The target is a HicB family protein from Desulfovibrionaceae: MDNATCYAVYKGYCLVCSAEEDGTLHGRIDGIRDIVTFHAATPEALQIAFEEAVEDYLAVCQESCLPPDVPA

The starting antibody Fv, numbered sequentially along each chain: VH: QVQLVQSGAEVKKPGASVKVSCKASGYTFTDYTMHWVRQAPGQGLEWIGYIRTKKGFIYYNQKFKNRVTMTRDTSTSTAYMELSRLRSEDTAVYYCARGPREDDYSPGPMDIWGQGTTLTVSS VL: DIQMTQSPSSLSASVGDRVTITCKASQSLLANGKNGLNWYQQKPGKAPKLLIYAASSLQSGVPSRFSGSGSGTDFTLTISPVQAEDFATYYCQQSPTPPLTFGAGTKLELK

Folding the sequences together gives this model.
């Protein structure tokens, strides 16, 4: 199990993130079965990308008539 | 004319990585999602994942967790898929395929396909 | 993961025949009044080509001799009449639920 430190919360979902060698930030939505990831250049942009990714995930679940995974 | 043109065939040894490119033309690249699908010799089709080309959100098949990276370059209308720690069972044709519009949250169908990139992984 | 069971695995037909291919999903594909079931044709050495989406909608440029039907878990592709250019492998695919999954394929061969 990787280190699942929650760096931010949006609508109950946790942001897990890391920095790449070039300083790019990589993020994922923690605690869901699907693997949904995104990148950003700054922590502020990463927060925005995270919130948008959560909204995208919820919209995909709604279109598919699947209940979203419940955040921890 | 709408088309997806992929990079050429690759031969790799086990443990290596491969990066396949897929250049879109004839439509607005950021208006549609992009999928990656593979087909082993004599076998059916296997979905790898898709990327939202405008925002860069990526949905992976869990089977490829930690081995697959999808990216895109909107300035060149090109999608990329990188597969690492290659094994002989990764030998397949790899396709990119255009998915629905970005504002359509249905993952499929895939209406335009690239010509395929053959990957051979052998010792 | 949704399993897609396609039958038969192969069949032989003559030009002019009516052919049906079936596809069964392990869970309902009905979402928001739409069935997320797609059909593709693939010829040797070529990429797949979308024929039918949303169970019964004909993709632009696809001849009307191809038709799809079904709902929920049971779906059918019909080719009538079969033409010489229709000998190929056909795949069903579910698209509501990641990971997206395909049937194993049905090879249509000239009798």

All structures and outcomes here come from computation, and none is measured by experiment.

## Round 1

Is heavy Y105R + light N32E any cause for concern? Yes, binding is predicted to worsen, so the starting design stays.

Heavy Y105 in CDR-H3 lies against D56, A59 and V60 on a target helix, while light N32 in CDR-L1 hydrogen-bonds to the backbone of target Q62 and E63. The variant cannot be placed reliably. Lost aromatic packing or a new negative charge near target E63 could be responsible.

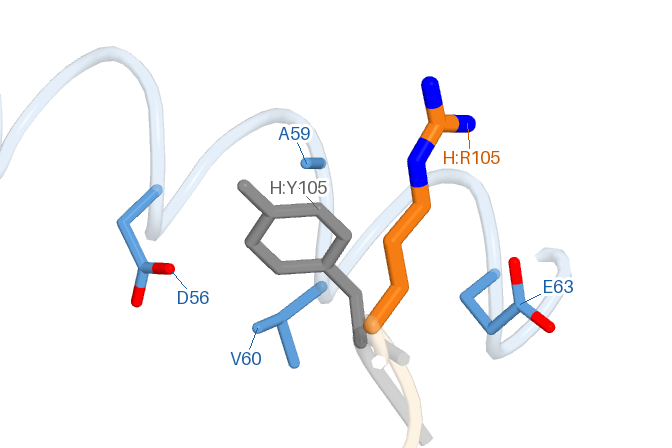
Heavy Y105R beside target D56, A59, V60 and E63, with the old side chain gray, the new one orange and target residues blue. Throughout, dashed lines are the polar contacts of just the one model drawn; only those that persist from model to model count as bonds in the text.

## Round 2

Is heavy I58W + Y59I a gain or a loss for binding? A predicted loss, and the pair is dropped.

In CDR-H2, heavy I58 pairs its backbone with target strand residue T37. Heavy Y59 rests against target V36 and D56 and hydrogen-bonds to D56 and the backbone of target Y57. Isoleucine cannot supply those side-chain bonds, though with two substitutions and no dependable structure, the cause is uncertain.

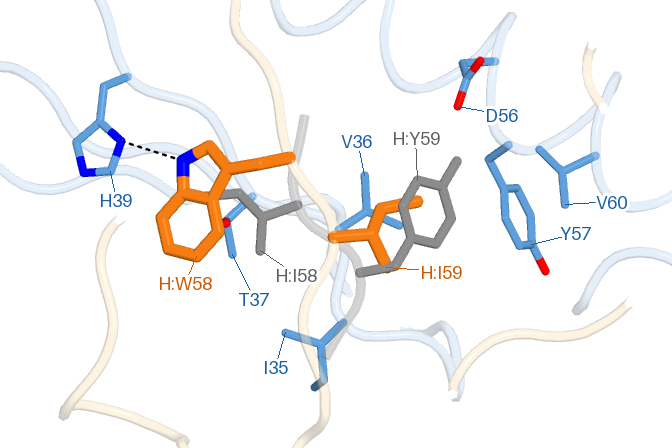
Heavy I58W + Y59I near target V36, T37, H39, D56 and Y57.

## Round 3

Does heavy K55R leave binding increased, decreased or unchanged? Essentially unchanged in the prediction, so lysine stays.

Both side chains form a salt bridge from CDR-H2 to target E52, suggesting that either positive group serves. Elsewhere, heavy Y60 gains contact with target T37, and light P96 loses its packing against target S64.

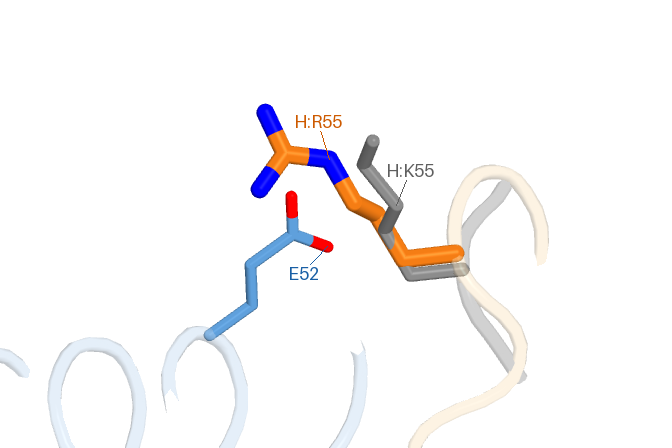
Heavy K55R with target E52.

## Round 4

What does heavy F57Y + Y105V do to affinity? It lowers predicted affinity, and neither substitution is kept.

Heavy F57 sits against target F38 on the strand and E52, A53 and D56 on the helix. Tyrosine adds a hydroxyl there, while valine at heavy 105 offers less surface to cover the helix. Either might hurt, but the variant's modelled position is too uncertain to say.

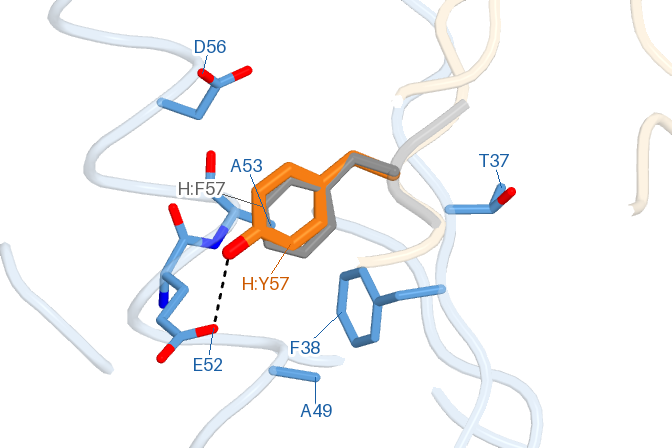
Heavy F57Y among target F38, E52, A53 and D56.

## Round 5

What consequence does heavy R52S + Y105T have for binding? It is expected to become weaker, so the starting design remains.

Heavy R52 in CDR-H2 leans on target D56 and forms a salt bridge with it, and heavy Y105 touches the same aspartate. No trustworthy complex emerges for the variant. Two short, neutral side chains plausibly give up both charge pairing and helix coverage.

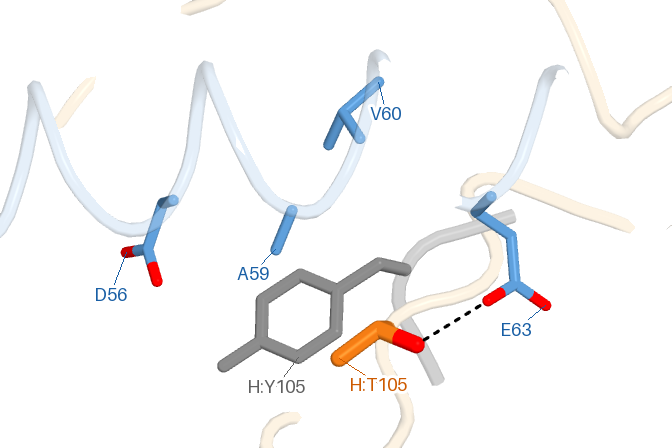
Heavy Y105T beside target D56, A59, V60 and E63.

## Round 6

Does heavy Y59F + light N32Y improve recognition of the target? No, predicted recognition worsens, and the pair is set aside.

Phenylalanine keeps the ring of heavy Y59 but lacks the hydroxyl for bonding to target D56 and Y57. Tyrosine at light 32 adds bulk where asparagine meets the target backbone. The new contacts cannot be modelled with confidence, and neither substitution is tested alone.

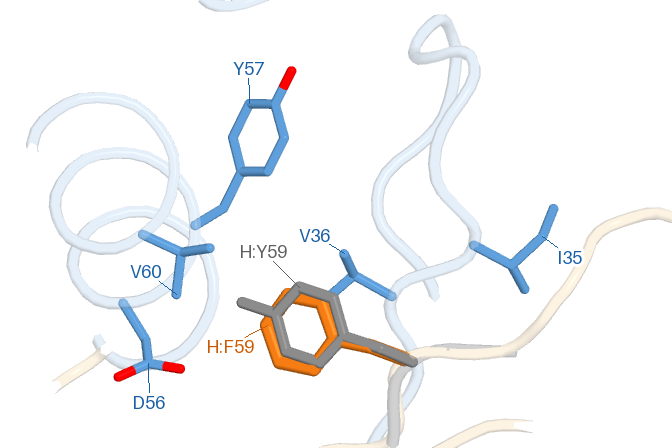
Heavy Y59F near target V36, D56 and Y57.

## Round 7

Is there reason to worry about heavy I58M? No, it seems to leave predicted binding alone, and isoleucine stays.

Methionine preserves the backbone hydrogen bond to target T37 and adds side-chain contact with T37 and H39. The extra packing brings no clear benefit, which suggests that this position contributes mainly through its backbone.

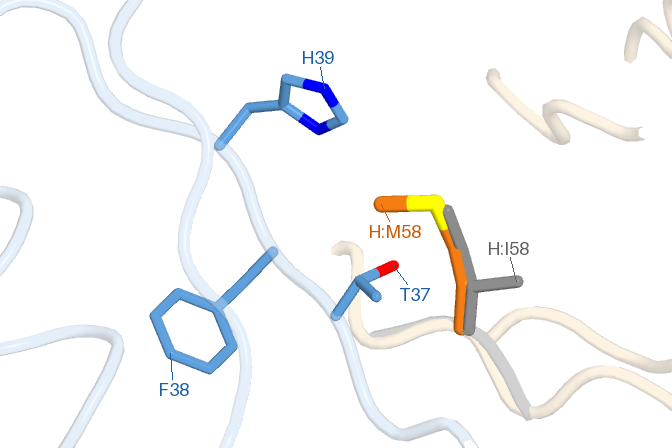
Heavy I58M beside target T37, F38 and H39.

## Round 8

Would light G36R + P99R count as a gain or a loss? A gain in predicted binding, and the pair enters the best design so far.

Neither original residue has a steady contact with the target. Light R36 in CDR-L1 now forms a salt bridge with target E63, and light R99 in CDR-L3 lies against target D34 and pairs with its charge.

Reaching these two acids apparently outweighs placing light R99 near the positive target R33 and losing the packing of light P96 against target S64. The share of each arginine is unknown.

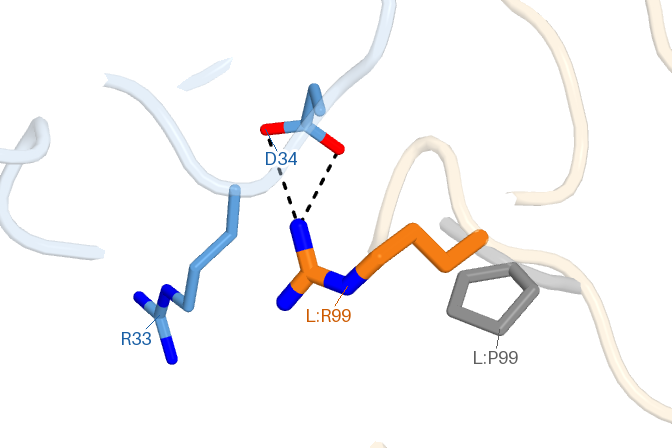
Light P99R with target R33 and D34.

## Round 9

Is binding increased, decreased or unchanged with heavy F57I? Greatly increased, by prediction, and the substitution is carried forward.

Isoleucine gives up phenylalanine's contact with target F38 but keeps E52, A53 and D56. Nearby, heavy K55 now packs against target E52. A smaller, branched hydrophobic residue may let CDR-H2 settle better on the helix, although the contacts alone do not explain so large a gain.

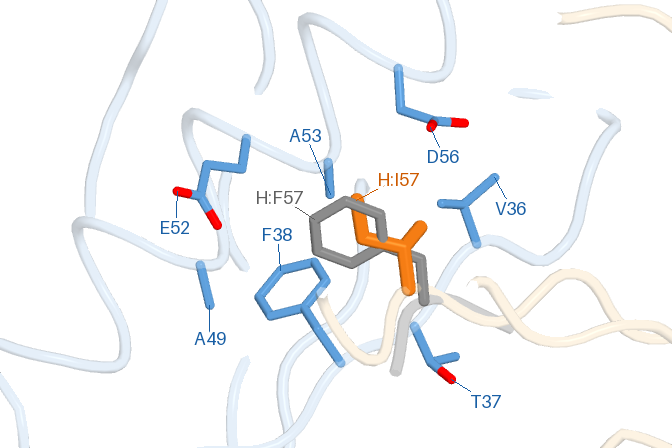
Heavy F57I among target F38, E52, A53 and D56.

## Round 10

What happens to affinity with heavy Y59K + Y105I? Computed affinity falls sharply, and the pair is discarded.

Lysine at heavy 59 only grazes target I35 and V36, losing tyrosine's hydrogen bonds to target D56 and Y57. Isoleucine at heavy 105 still meets target A59, V60 and E63, but no longer D56. Both positions thus let go of the same aspartate, a likely cost that small contact shifts in the light chain do not offset.

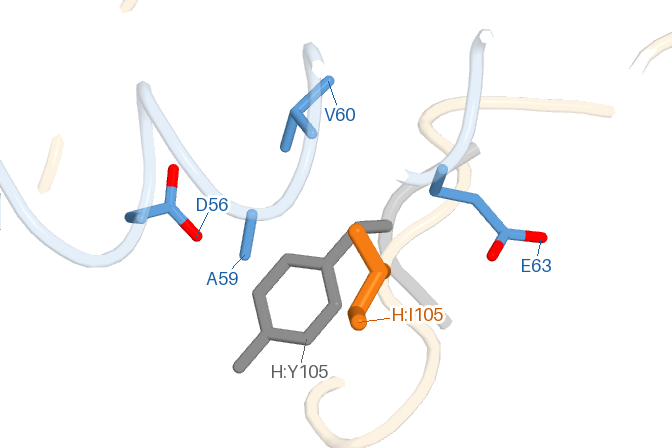
Heavy Y105I beside target D56, A59, V60 and E63.

## Round 11

How does heavy I58R + light N32Y affect binding? Hardly at all in the prediction, so neither is adopted.

Heavy R58 keeps the backbone bond to target T37 and adds packing and a hydrogen bond with H39. Light Y32 bonds to the backbone of target Q62 instead of E63, keeps contact with C65 and rests against E63. Both sites appear tolerant, though opposing effects could cancel.

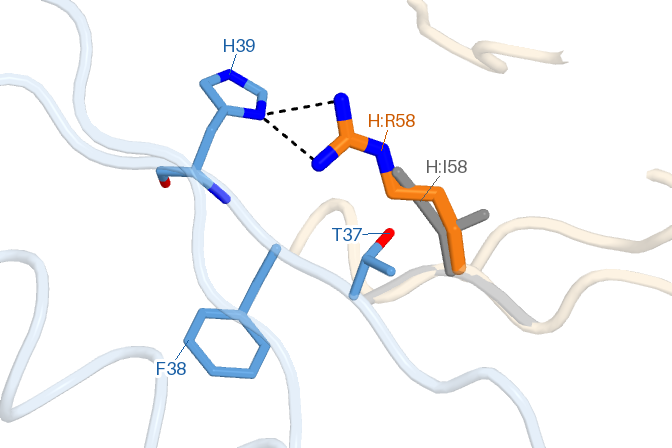
Heavy I58R beside target T37, F38 and H39.

## Round 12

Does heavy Y59G + Y105F confer better recognition? No, modelled recognition is far worse, and the best design so far stands.

Phenylalanine at heavy 105 retains tyrosine's contacts along the target helix. Glycine at heavy 59 merely brushes target I35, giving up the packing against target V36 and the bonds to D56 and Y57. That makes the missing side chain at heavy 59 the likelier cause.

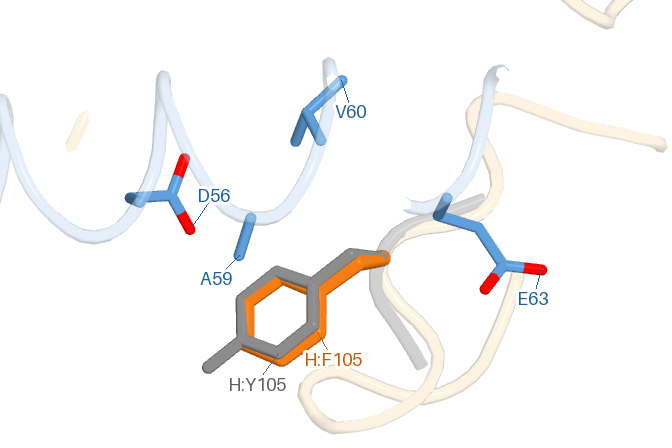
Heavy Y105F with target D56, A59, V60 and E63.

## Round 13

Should heavy E102D + light P96L raise concern? No, the pair is predicted to enhance binding, and both are kept.

Heavy 102 in CDR-H3 makes no steady target contact as either acid. In CDR-L3, light L96 trades proline's backbone hydrogen bond to target S64 for packing against S64 and L66. Light P98 also gains contact with target D34, while light N32 loses its bond to target E63. Hydrophobic contact between the leucines is a plausible explanation, but the two substitutions are not separated.

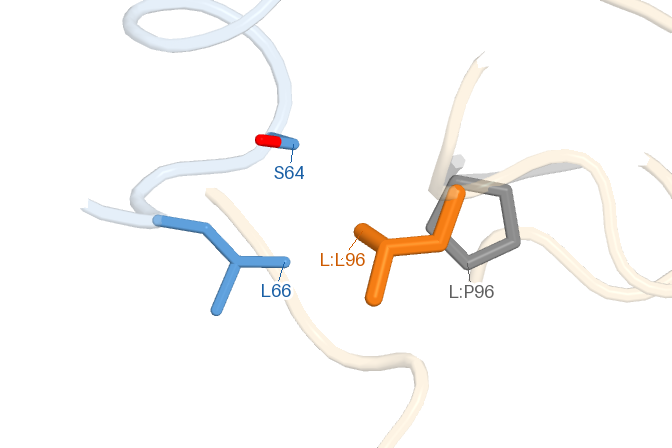
Light P96L with target S64 and L66.

## Round 14

Does heavy S106D amount to a gain or a loss? Seemingly neither: predicted binding is about level, and serine stays.

Heavy S106 in CDR-H3 hydrogen-bonds to target E63. Aspartate still touches that glutamate but replaces the bond with a close approach of two negative charges. The contacts do not explain why this is tolerated.

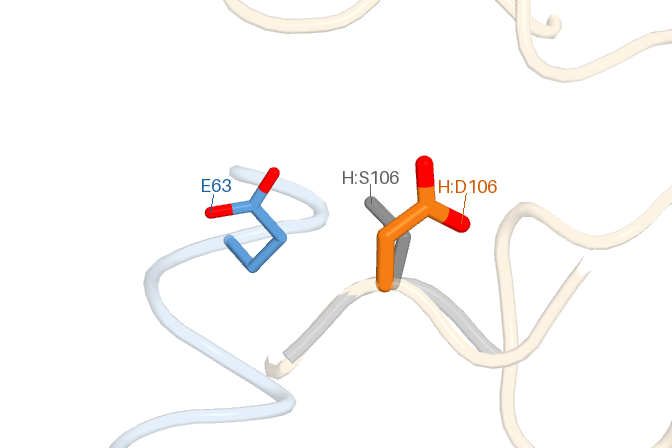
Heavy S106D beside target E63.

## Round 15

With heavy Y50V + Y105F, does binding rise, fall or hold? It is computed to hold about steady, and the pair is not retained.

Heavy Y50 in CDR-H2 only skims target V60, and valine makes no lasting contact. Heavy F105 still covers target D56, A59 and V60, though not E63, and light P98 loses contact with target D34. The hydroxyl at heavy 105 seems dispensable, which supports blaming the glycine in round 12.

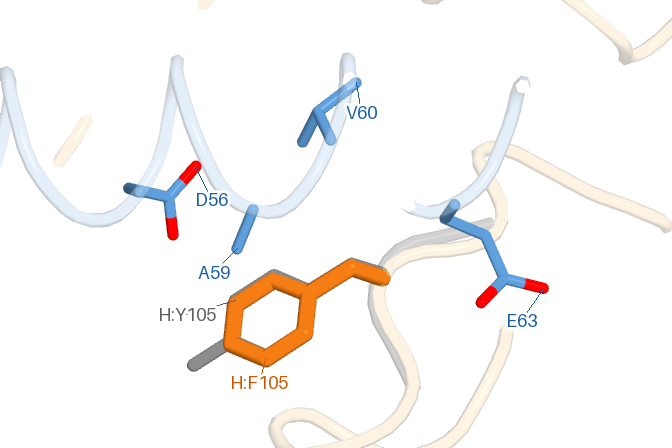
Heavy Y105F near target D56, A59, V60 and E63.

## Round 16

What does light N32S do to affinity? It leaves predicted affinity much the same, so asparagine remains.

In the best design so far, light N32 has only glancing contact with target Q62, E63 and C65. Serine just brushes C65. There is probably little interaction left here for a shorter side chain to lose.

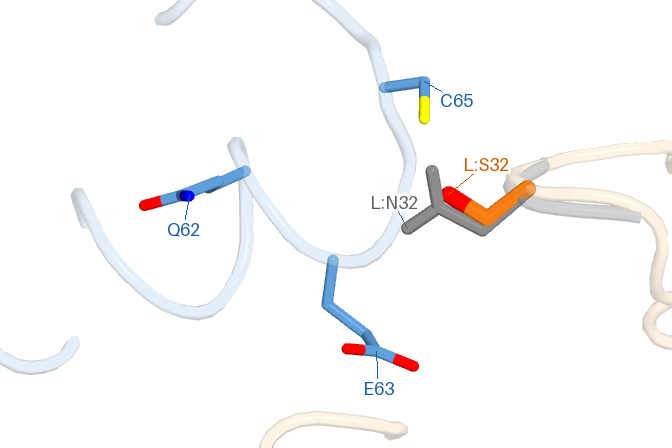
Light N32S near target Q62, E63 and C65.

## Round 17

What follows for binding from heavy I58V? No appreciable change is predicted, and isoleucine is retained.

Valine makes the same backbone hydrogen bond to target T37 as isoleucine, methionine and arginine do. Main-chain pairing needs no particular side-chain chemistry, which may be why such different residues fare alike.

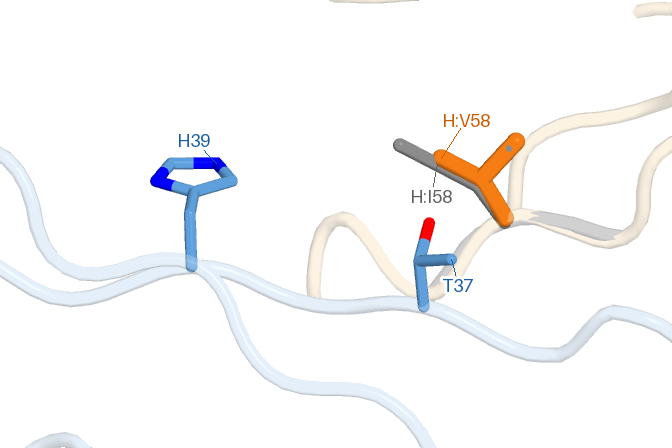
Heavy I58V beside target T37 and H39.

## Round 18

Is the target recognized better with heavy R52S + I57K? No, predicted recognition worsens greatly, and the pair is rejected.

Serine at heavy 52 loses arginine's packing and salt bridge with target D56. Heavy K57 touches target V36, A53 and D56 but no longer E52, and both it and heavy K55 now form salt bridges with D56. Meanwhile, heavy Y59 loses its bond to target Y57, and heavy Y105 its contact with target E63. Replacement charges evidently do not suffice, perhaps because the geometry around the aspartate matters too.

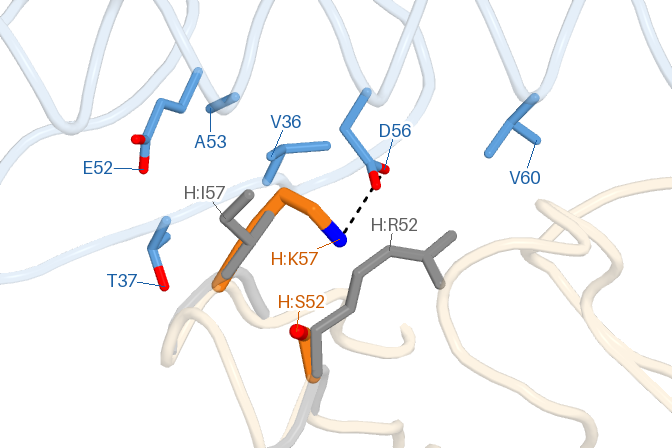
Heavy R52S + I57K among target V36, E52, A53 and D56.

## What the target wants

The best design overall carries heavy F57I + E102D and light G36R + P96L + P99R, and is predicted to bind far better than the start: VH: QVQLVQSGAEVKKPGASVKVSCKASGYTFTDYTMHWVRQAPGQGLEWIGYIRTKKGIIYYNQKFKNRVTMTRDTSTSTAYMELSRLRSEDTAVYYCARGPRDDDYSPGPMDIWGQGTTLTVSS VL: DIQMTQSPSSLSASVGDRVTITCKASQSLLANGKNRLNWYQQKPGKAPKLLIYAASSLQSGVPSRFSGSGSGTDFTLTISPVQAEDFATYYCQQSLTPRLTFGAGTKLELK

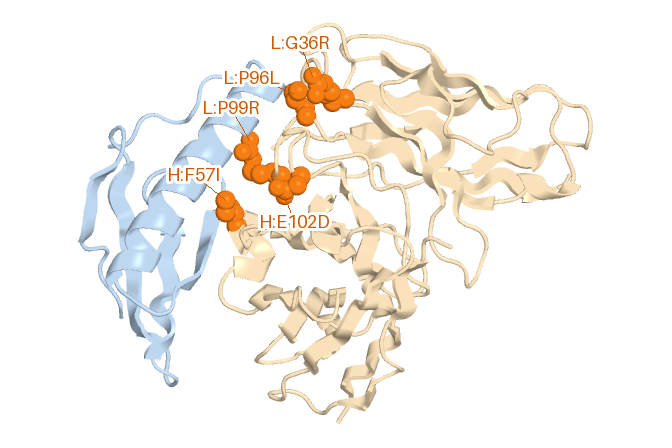
The final complex, with the target pale blue, the binder pale orange and side chains that differ from the start as orange spheres.

The predictions favor a close fit around target D56. That means arginine at heavy 52 for the salt bridge, isoleucine rather than phenylalanine at heavy 57, a hydrogen-bonding tyrosine at heavy 59 and an aromatic ring at heavy 105. Alongside these, heavy 58 and 60 pair their backbones with target T37 and I35.

They also favor positive partners for the surrounding acids: lysine or arginine at heavy 55 for target E52, and arginines at light 36 and 99, tested together, for target E63 and D34. Leucine at light 96 appears to suit target L66, though it is tested only with heavy E102D.

Extra contacts at heavy 58 or light 32 bring little predicted benefit. The changes to avoid, each seen only within a pair, are replacing heavy Y59, removing the ring at heavy 105, shortening heavy R52 to serine and putting lysine or tyrosine at heavy 57.